# Single edits to a minibinder against a CO dehydrogenase maturation factor

The starting design was an 83-residue, three-helix minibinder, modelled against a bacterial CO dehydrogenase maturation factor. All structures and binding effects described here were computed, and none was measured.

Target sequence: MNDNPASATPKAPSSPASWNASPQGLAGADGRLGRPIRKIAFAGKGGVGKTALAALFGDWLARSGQDVTLVDADTALSLGAACGLEPEALPASLAEREDLVRERIGDGVYLNLTPRADDLPEAIRVAVPVGHGPLYGPRAGDKRLLVMGGISSGGAGCACAAGHLLQAMLAHVLTARDAWTLIDCEAGVEHLGRGTVADVDALCVVSEASARSLAVAGRVSAMAGQLGLTRQVLVVTGADPAELFALPLPPGLPEVRLAFPFLPGLAARQATSGSVLSLPEVGQADAACAALAEALGRT

Starting design: MSESAKKAKDLAQYIRNFAVMLQYMLDHDIFDNVDETYEKTKGLVEIFEETADEMEEEGEELSEEKLEVYRKAMEVFRQYLNR

Predicted complex (target, then binder):
């Protein structure tokens, strides 16, 4: 006997449409006010959780059915582990590929400052796993990692050449207007180059709830604004809304702000693999990512 | 914008971020028993957003009745979010 035939249907959404916290809304599917956001940079002082946040957001996008490229543009090279790659599966960074740098740029007095780099992303991107969290779409999207390495190592001869190739490749990656691209930066974004920063849609400035960390975040925010990257969200990690409201905020911080919750399982992972995938708190992390997407849509 | 209106807008956005998290949890059946918390938080968002808009448009010349509603809502929110 069926208890209630009417109750056999899928449950209707529990709330009316109010806040748009989906990747489709952030990408501008409804054609409303504001430029779509698909290219997101994550910057902040080392140790504040910017790499983990980028990886969590990327996994949420993938489990929401979105194809996403994550770009590791930090000298720490932590993003691969955060995305669940074992050490032996981590690709060499492009900066370490002297053969490609020599081929495309040169290594002497005459450098090719406009190298062809349009084929490099497909050649060096690697697939990364999708976590074991809920699917918010009919299937998981394609999730890939591009390891650039630290651009800031440039300035001497060979390092300057690698920097040009890295910037040319990133510029090409950013021209795919419909592609999600998440860039895990160093402390700031200036090392990407002014032209490349102009093609980034929004910045997550990541900080801890401390005066020292917030001061760094303010400087990162101001510098990015000077480069034209004005759509910004401050993300304060390991905090709740009441703590954020009580927190003294120095000048220069983004006006749109979000507290990202403390996740005990993530803290435990930092001591081991560093992977953000399949946390016990994946549901809470996903909800926080959705809140971040909604906050980004307000910039 | 007055300092009071700016703080009201900041509080409204922080509560809104939390309400969006709760809405997402409800819409996707992530946690049990969040619907009461969501409805209370959503109510607070509405109160703080309306009050912040009124403070911006009228400056600091809101009626004492409206200011008292805002103060009560802030007290409820702080007690609620202090775990």
């Amino acid at each position: 006997m069926n208890d209630n035939p009417a109750s056999a249907t899928p449950k209707a959404p529990s709330s009316p449409a109010s806040w748009n916290a989906s990747p489709q809304g952030l990408a501008g599917a409804d054609g409303r006010l504001g430029r779509p956001i698909r290219k997101i940079a994550f910057a902040g002082k080392g140790g504040v959780g910017k790499t983990a946040l980028a990886a969590l957001f990327g996994d949420w996008l993938a489990r929401s059915g979105q194809d996403v490229t994550l770009v590791d543009a930090d000298t720490a090279l932590s993003l691969g582990a955060a995305c669940g790659l074992e050490p032996e599966a981590l690709p060499a960074s492009l900066a370490e590929r002297e053969d490609l740098v020599r081929e495309r740029i040169g290594d002497g007095v005459y450098l090719n400052l406009t190298p062809r780099a349009d084929d490099l992303p497909e050649a060096i991107r690697v697939a990364v796993p999708v976590g074991h969290g809920p699917l918010y779409g009919p299937r998981a999207g394609d999730k890939r990692l591009l390891v650039m390495g630290g651009i800031s190592s440039g300035g001497a001869g060979c390092a300057c050449a690698a920097g040009h190739l890295l910037q040319a490749m990133l510029a090409h990656v950013l021209t795919a207007r419909d592609a999600w691209t998440l860039i895990d930066c160093e402390a700031g974004v200036e090392h990407l180059g002014r032209g490349t920063v102009a093609d980034v849609d929004a910045l997550c400035v990541v900080s801890e709830a401390s005066a020292r960390s917030l001061a760094v975040a303010g400087r990162v925010s101001a510098m990015a604004g000077q480069l034209g990257l004005t759509r910004q969200v401050l993300v304060v990690t390991g905090a709740d809304p009441a703590e954020l409201f009580a927190l003294p905020l120095p000048p220069g911080l983004p006006e749109v702000r979000l507290a990202f919750p403390f996740l005990p399982g993530l803290a435990a992972r930092q001591a081991t693999s560093g992977s953000v995938l399949s946390l016990p708190e994946v549901g809470q992390a996903d909800a926080a990512c959705a809140a971040l997407a909604e906050a980004l849509g307000r910039t | 914008m007055s300092e009071s209106a700016k703080k009201a807008k900041d509080l409204a956005q922080y509560i809104r971020n939390f309400a969006v998290m709760l809405q997402y949890m409800l819409d996707h059946d992530i946690f049990d028993n969040v619907d009461e918390t969501y409805e209370k938080t959503k109510g607070l968002v509405e109160i703080f957003e309306e009050t912040a808009d009124e403070m911006e448009e009228e400056g600091e010349e809101l009626s004492e009745e409206k200011l008292e509603v805002y103060r009560k809502a802030m007290e409820v929110f702080r007690q609620y979010l202090n775990r």

Helix 1 of the binder supplied most of the interface. Its Lys7, Leu11 and Tyr14 gathered around target Phe245, while Asp10, Gln13 and Asn17 made polar contacts along the target segment from Glu255 to Arg257. Binder Val20, Met21, Tyr24 and Met25 lay against the target helix bearing Ala287 and Ala291, and binder Arg16, Ala19 and Val20 met target Trp19.

## 1. Y38H

Compared with the starting design, the Y38H variant was predicted to bind about equally well. Binder Tyr38, in helix 2, had only grazed target Trp19, and histidine made no lasting contact, so little appeared to depend on this ring. The edit was not kept.

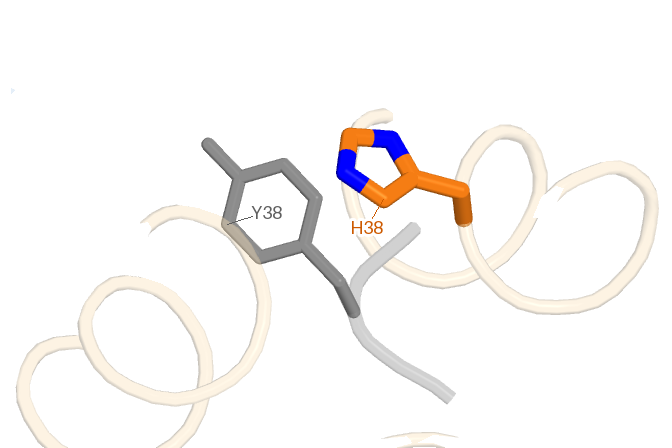
Y38H, with the old binder overlaid on the new pose, the old side chain gray and the new one orange; target residues, blue in close-ups, are too distant to appear. The close-ups each come from a single predicted structure, whose polar contacts are dashed; the text follows the consensus of the predictions, so the two can differ.

## 2. D29G

In the modelled complex, D29G was affinity-neutral. Binder Asp29 sat in a loop without engaging the target, and glycine merely brushed target Ser7. Removing the carboxylate thus cost no interaction, and the starting design remained the running best.

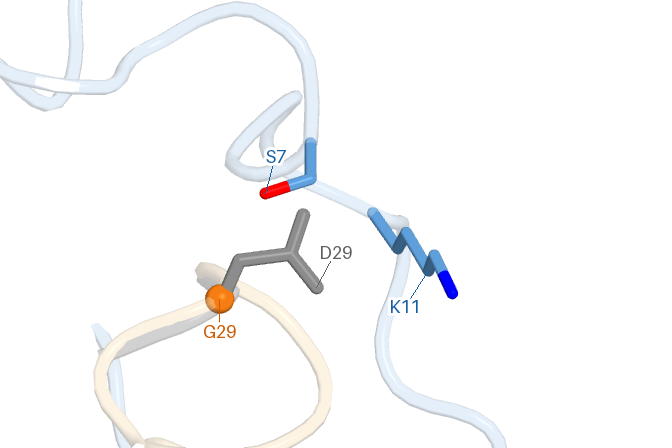
D29G, with target Ser7 and Lys11.

## 3. Q13E

With Q13E present, the binder's predicted hold loosened, and the edit was discarded. Binder Gln13 had hydrogen-bonded to the backbone of target Glu255 and Arg257. Glutamate instead rested against Arg257 and formed a salt bridge with target Arg298, while the binder moved and its Tyr14 left target Phe245. A carboxylate cannot donate hydrogen bonds as an amide does, and the new charge pair apparently did not compensate.

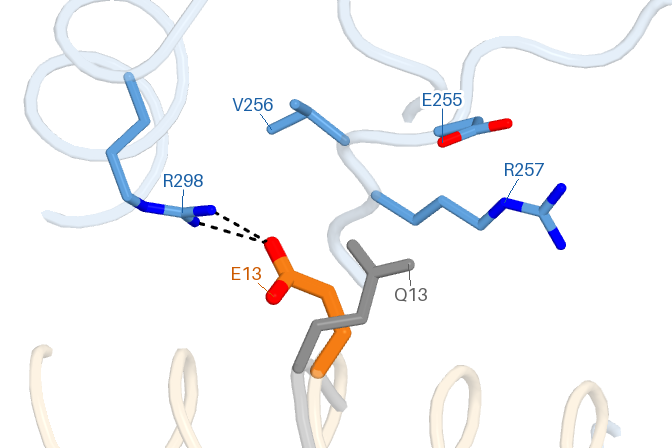
Q13E, with target Glu255, Val256, Arg257 and Arg298.

## 4. F18Y

The computed effect of F18Y on affinity was beneficial. Binder Phe18, in helix 1, had made no sustained contact, whereas tyrosine reached target Pro241. Binder Tyr14 also met that proline, and Gln23 gained contact with target Ala17 and a hydrogen bond to the backbone of target Ser18. Aromatic rings pair well with proline, and the added hydroxyl may have supplied the necessary reach. This variant became the running best.

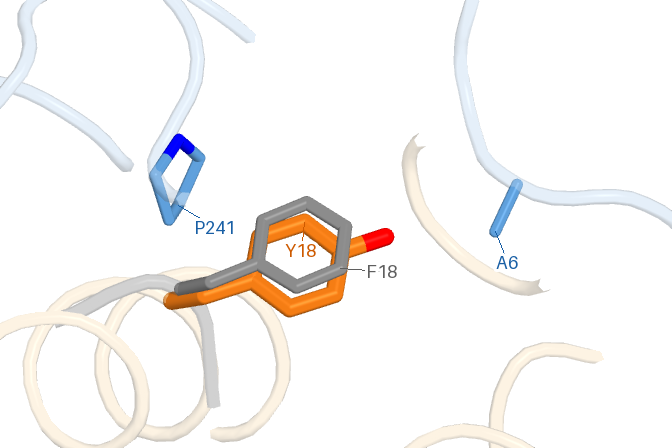
F18Y, with target Ala6 and Pro241.

## 5. H28I

With H28I in place, predicted binding was essentially unchanged. Binder His28, at the end of helix 1, had leaned on target Tyr136; isoleucine kept that contact and added target Pro10 and Gly283. However, the binder repositioned, and its Tyr14 lost target Pro241 and a hydrogen bond to target Arg257. Gains and losses may have cancelled, and His28 was retained.

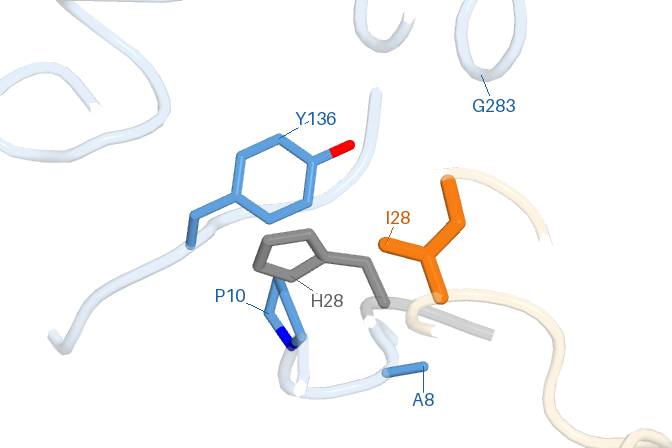
H28I, with target Ala8, Pro10, Tyr136 and Gly283.

## 6. E60L

In this binder, E60L boosted predicted binding. Neither glutamate nor leucine at this loop position engaged the target, so local contacts did not explain the gain. The binder settled differently: its Lys9 formed a salt bridge with target Glu255, Arg16 lay against target Glu294, and Asn17 exchanged hydrogen bonds with target Arg257 and Arg298 for one to the Ala259 backbone. The effect was presumably indirect. F18Y/E60L became the running best.

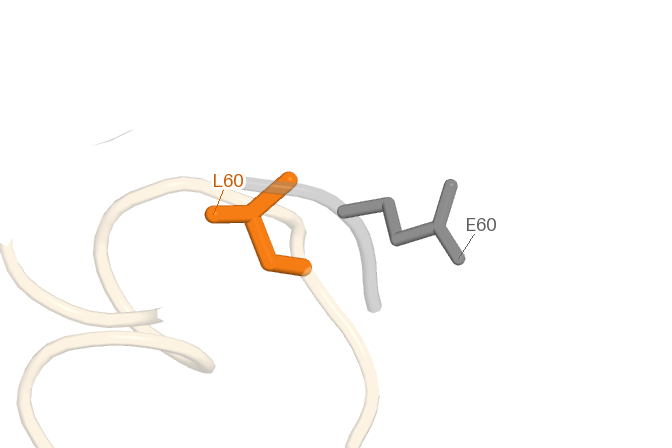
E60L, with the old binder overlaid on the new pose and no target residue near enough to draw.

## 7. R78K

Set against the running best, the R78K variant was predicted to bind less well and was dropped. Neither side chain at this helix 3 position held the target, and both were positively charged. Elsewhere, binder Lys9 lost its salt bridge to target Glu255 and binder Gln13 left target Val256. The contacts offered no direct reason for preferring arginine.

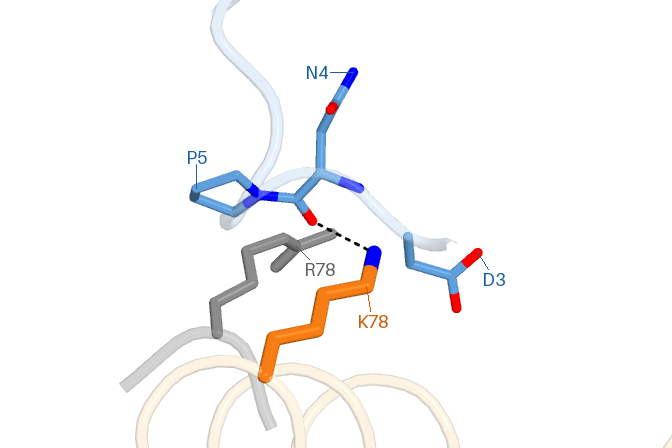
R78K, with the old binder overlaid on the new pose, and target Asp3, Asn4 and Pro5.

## 8. E75R

For the modelled complex, E75R was an affinity-neutral change and was not adopted. Binder Glu75, in helix 3, had skimmed target Ser15, and arginine similarly skimmed target Ala17, suggesting that charge mattered little at this margin. The salt bridge from binder Lys9 also disappeared here, so it did not seem essential.

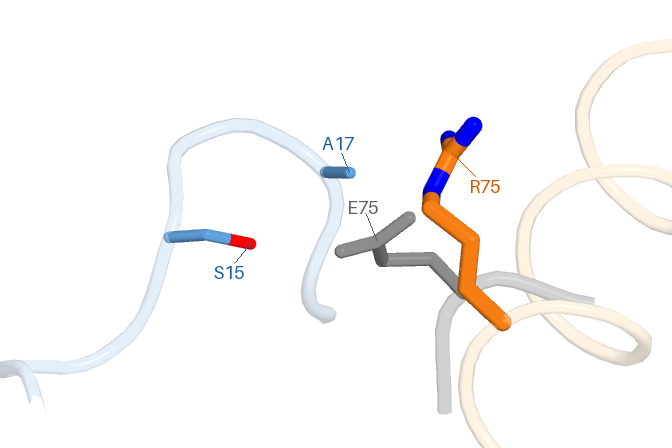
E75R, with target Ser15 and Ala17.

## 9. R16A

Given R16A, the binder's grip was expected to stay much the same. Binder Arg16 had contacted target Trp19 and formed a salt bridge with target Glu294, but it also lay close to the positively charged target Arg298. Alanine kept only the Trp19 contact. Losing an attraction and a repulsion together plausibly left little net change. Arg16 was retained.

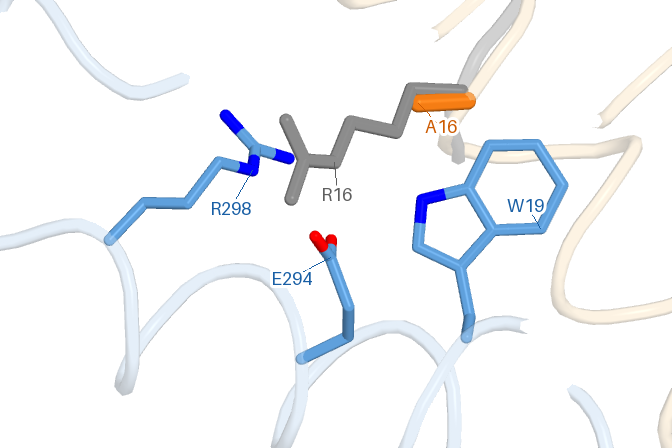
R16A, with target Trp19, Glu294 and Arg298.

## 10. N17Q

The predicted effect of N17Q on affinity was detrimental, and it was rejected. Like binder Asn17, glutamine touched target Leu258 and hydrogen-bonded to the Ala259 backbone. Neighbouring contacts lapsed, however: binder Gln13 left target Val256, Tyr14 no longer rested on target Arg257, and Met21 left target Pro261. The extra methylene may have kept helix 1 from seating as closely.

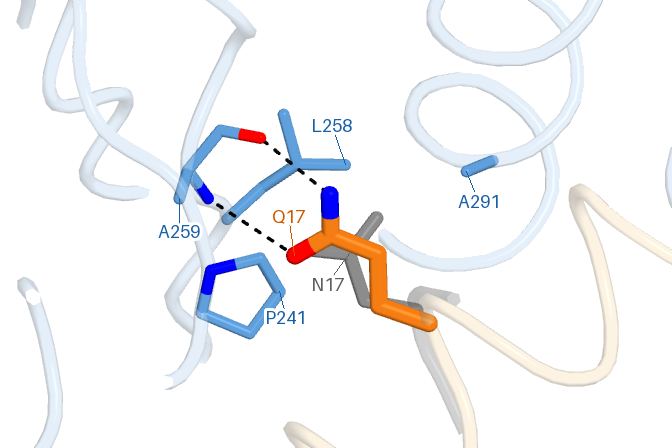
N17Q, with target Pro241, Leu258, Ala259 and Ala291.

## 11. E56K

With E56K in place, the binder was computed to bind about as before. This helix 2 position made no persistent target contact with either charge, consistent with its tolerance of the reversal. Binder Asn17 returned to its earlier partners, target Arg257 and Arg298, without evident cost. The running best stood.

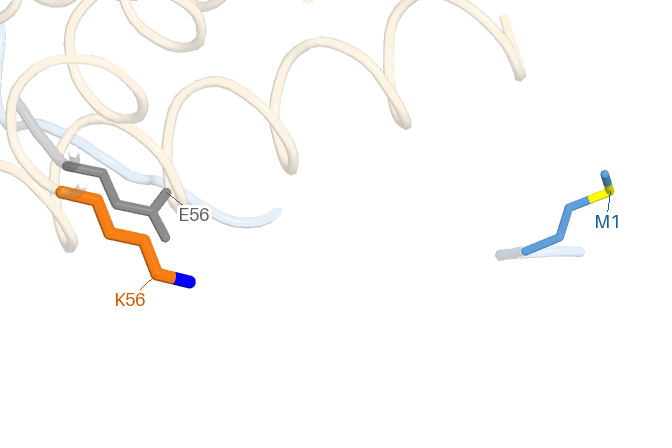
E56K, with target Met1.

## 12. A19L

A19L did not appreciably alter predicted binding. Both alanine and leucine at this helix 1 position lay against target Trp19, but with leucine, binder Gln23 lost its hydrogen bond to that residue's backbone. The extra hydrophobic bulk seemed to be accommodated without net benefit, and alanine was kept.

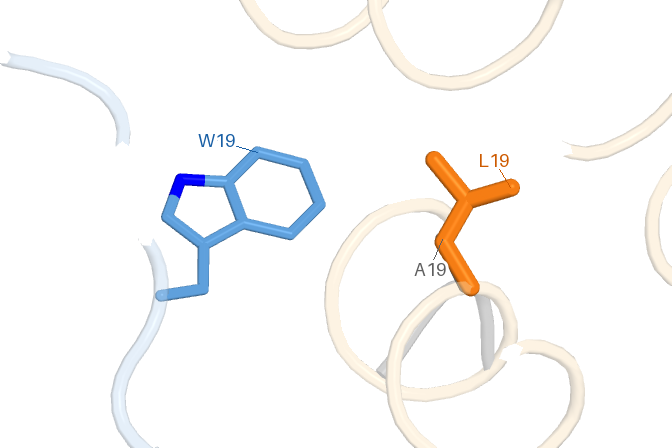
A19L, with target Trp19.

## 13. Y18F

Relative to the running best, the Y18F variant was predicted to bind far more weakly. Restoring phenylalanine abolished this position's contact with target Pro241, the binder was displaced, and its Gln13 left target Val256. Together with variant 4, this pointed to the tyrosine hydroxyl as important with or without E60L, although no hydrogen bond from it was identified. Tyr18 stayed.

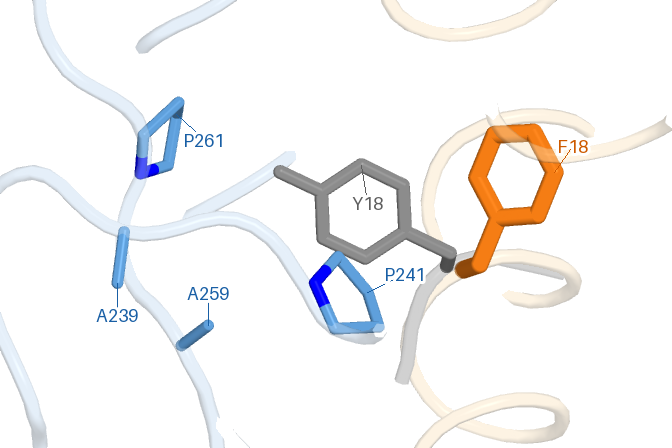
Y18F, with target Ala239, Pro241, Ala259 and Pro261.

## 14. R78H

In the modelled complex, R78H sharply reduced affinity and was discarded. Histidine made glancing contact with target Asp240, where binder Arg78 had made none. The binder changed position, and its Asn33 left target Gln284. Since lysine also fared worse, charge alone was an insufficient explanation; arginine's length or guanidinium group may have supported the binder's own structure, though the contacts did not establish this.

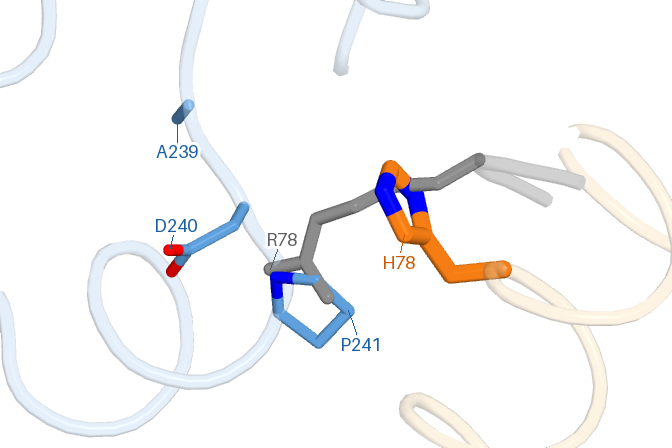
R78H, with the old binder overlaid on the new pose, and target Ala239, Asp240 and Pro241.

## 15. K7P

With K7P present, the predicted hold loosened greatly. Binder Lys7 had rested on target Phe245, which proline scarcely reached. The binder reoriented, and its Tyr18 lost target Pro241. Proline lacks both lysine's long aliphatic stem and a backbone amide hydrogen, so it probably reduced packing and distorted helix 1. The edit was not kept.

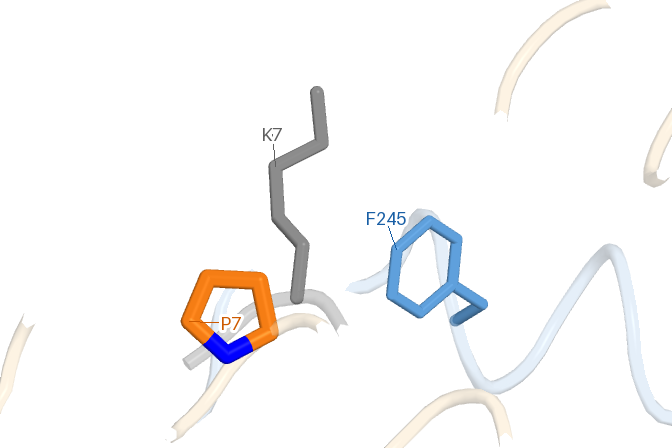
K7P, with target Phe245.

## 16. Q23S

The computed effect of Q23S on affinity was strongly detrimental. Binder Gln23, in helix 1, had hydrogen-bonded to the backbone of target Trp19, whereas serine, probably too short, made no stable contact. The binder shifted, and its Met21 left target Pro261. Because A19L had lost the same hydrogen bond harmlessly, serine's weaker helix propensity may also have contributed. Gln23 was retained.

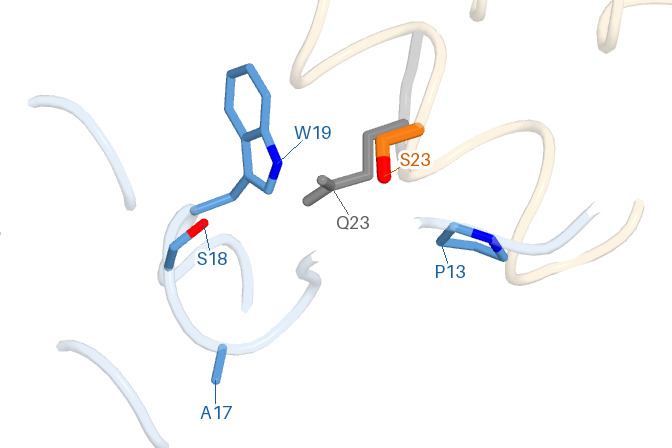
Q23S, with target Pro13, Ala17, Ser18 and Trp19.

## Final design and the target's preferences

The best design overall was F18Y/E60L. It was predicted to bind far better than the starting design, and its interface was modelled with confidence.

Final design: MSESAKKAKDLAQYIRNYAVMLQYMLDHDIFDNVDETYEKTKGLVEIFEETADEMEEEGLELSEEKLEVYRKAMEVFRQYLNR

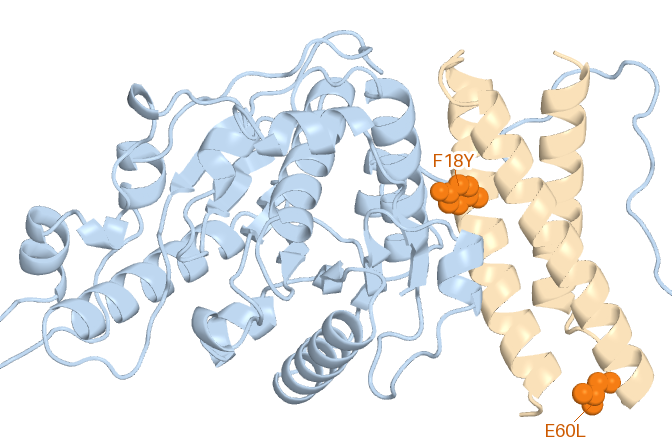
The final complex, with the target pale blue, the binder pale orange and the side chains that differ from the start as orange spheres.

The predictions favored an intact helix 1 spanning the target's hydrophobic patches. On the binder, this meant tyrosine at position 18 against target Pro241, and Lys7, Leu11 and Tyr14 around target Phe245. Binder Val20, Met21, Tyr24 and Met25 covered the alanine-rich target helix, although they were never varied. Polar contacts with the target backbone favored neutral amides of suitable length: glutamine at binder positions 13 and 23, and asparagine at 17. Away from the interface, leucine at 60 and arginine at 78 were preferred for reasons that remained unclear.

Binder positions 16, 19, 28, 29, 38, 56 and 75 tolerated the replacements tried, without predicted gain. The models argued against proline at 7, glutamate at 13, a longer amide at 17, phenylalanine at 18, serine at 23, and lysine or histidine at 78.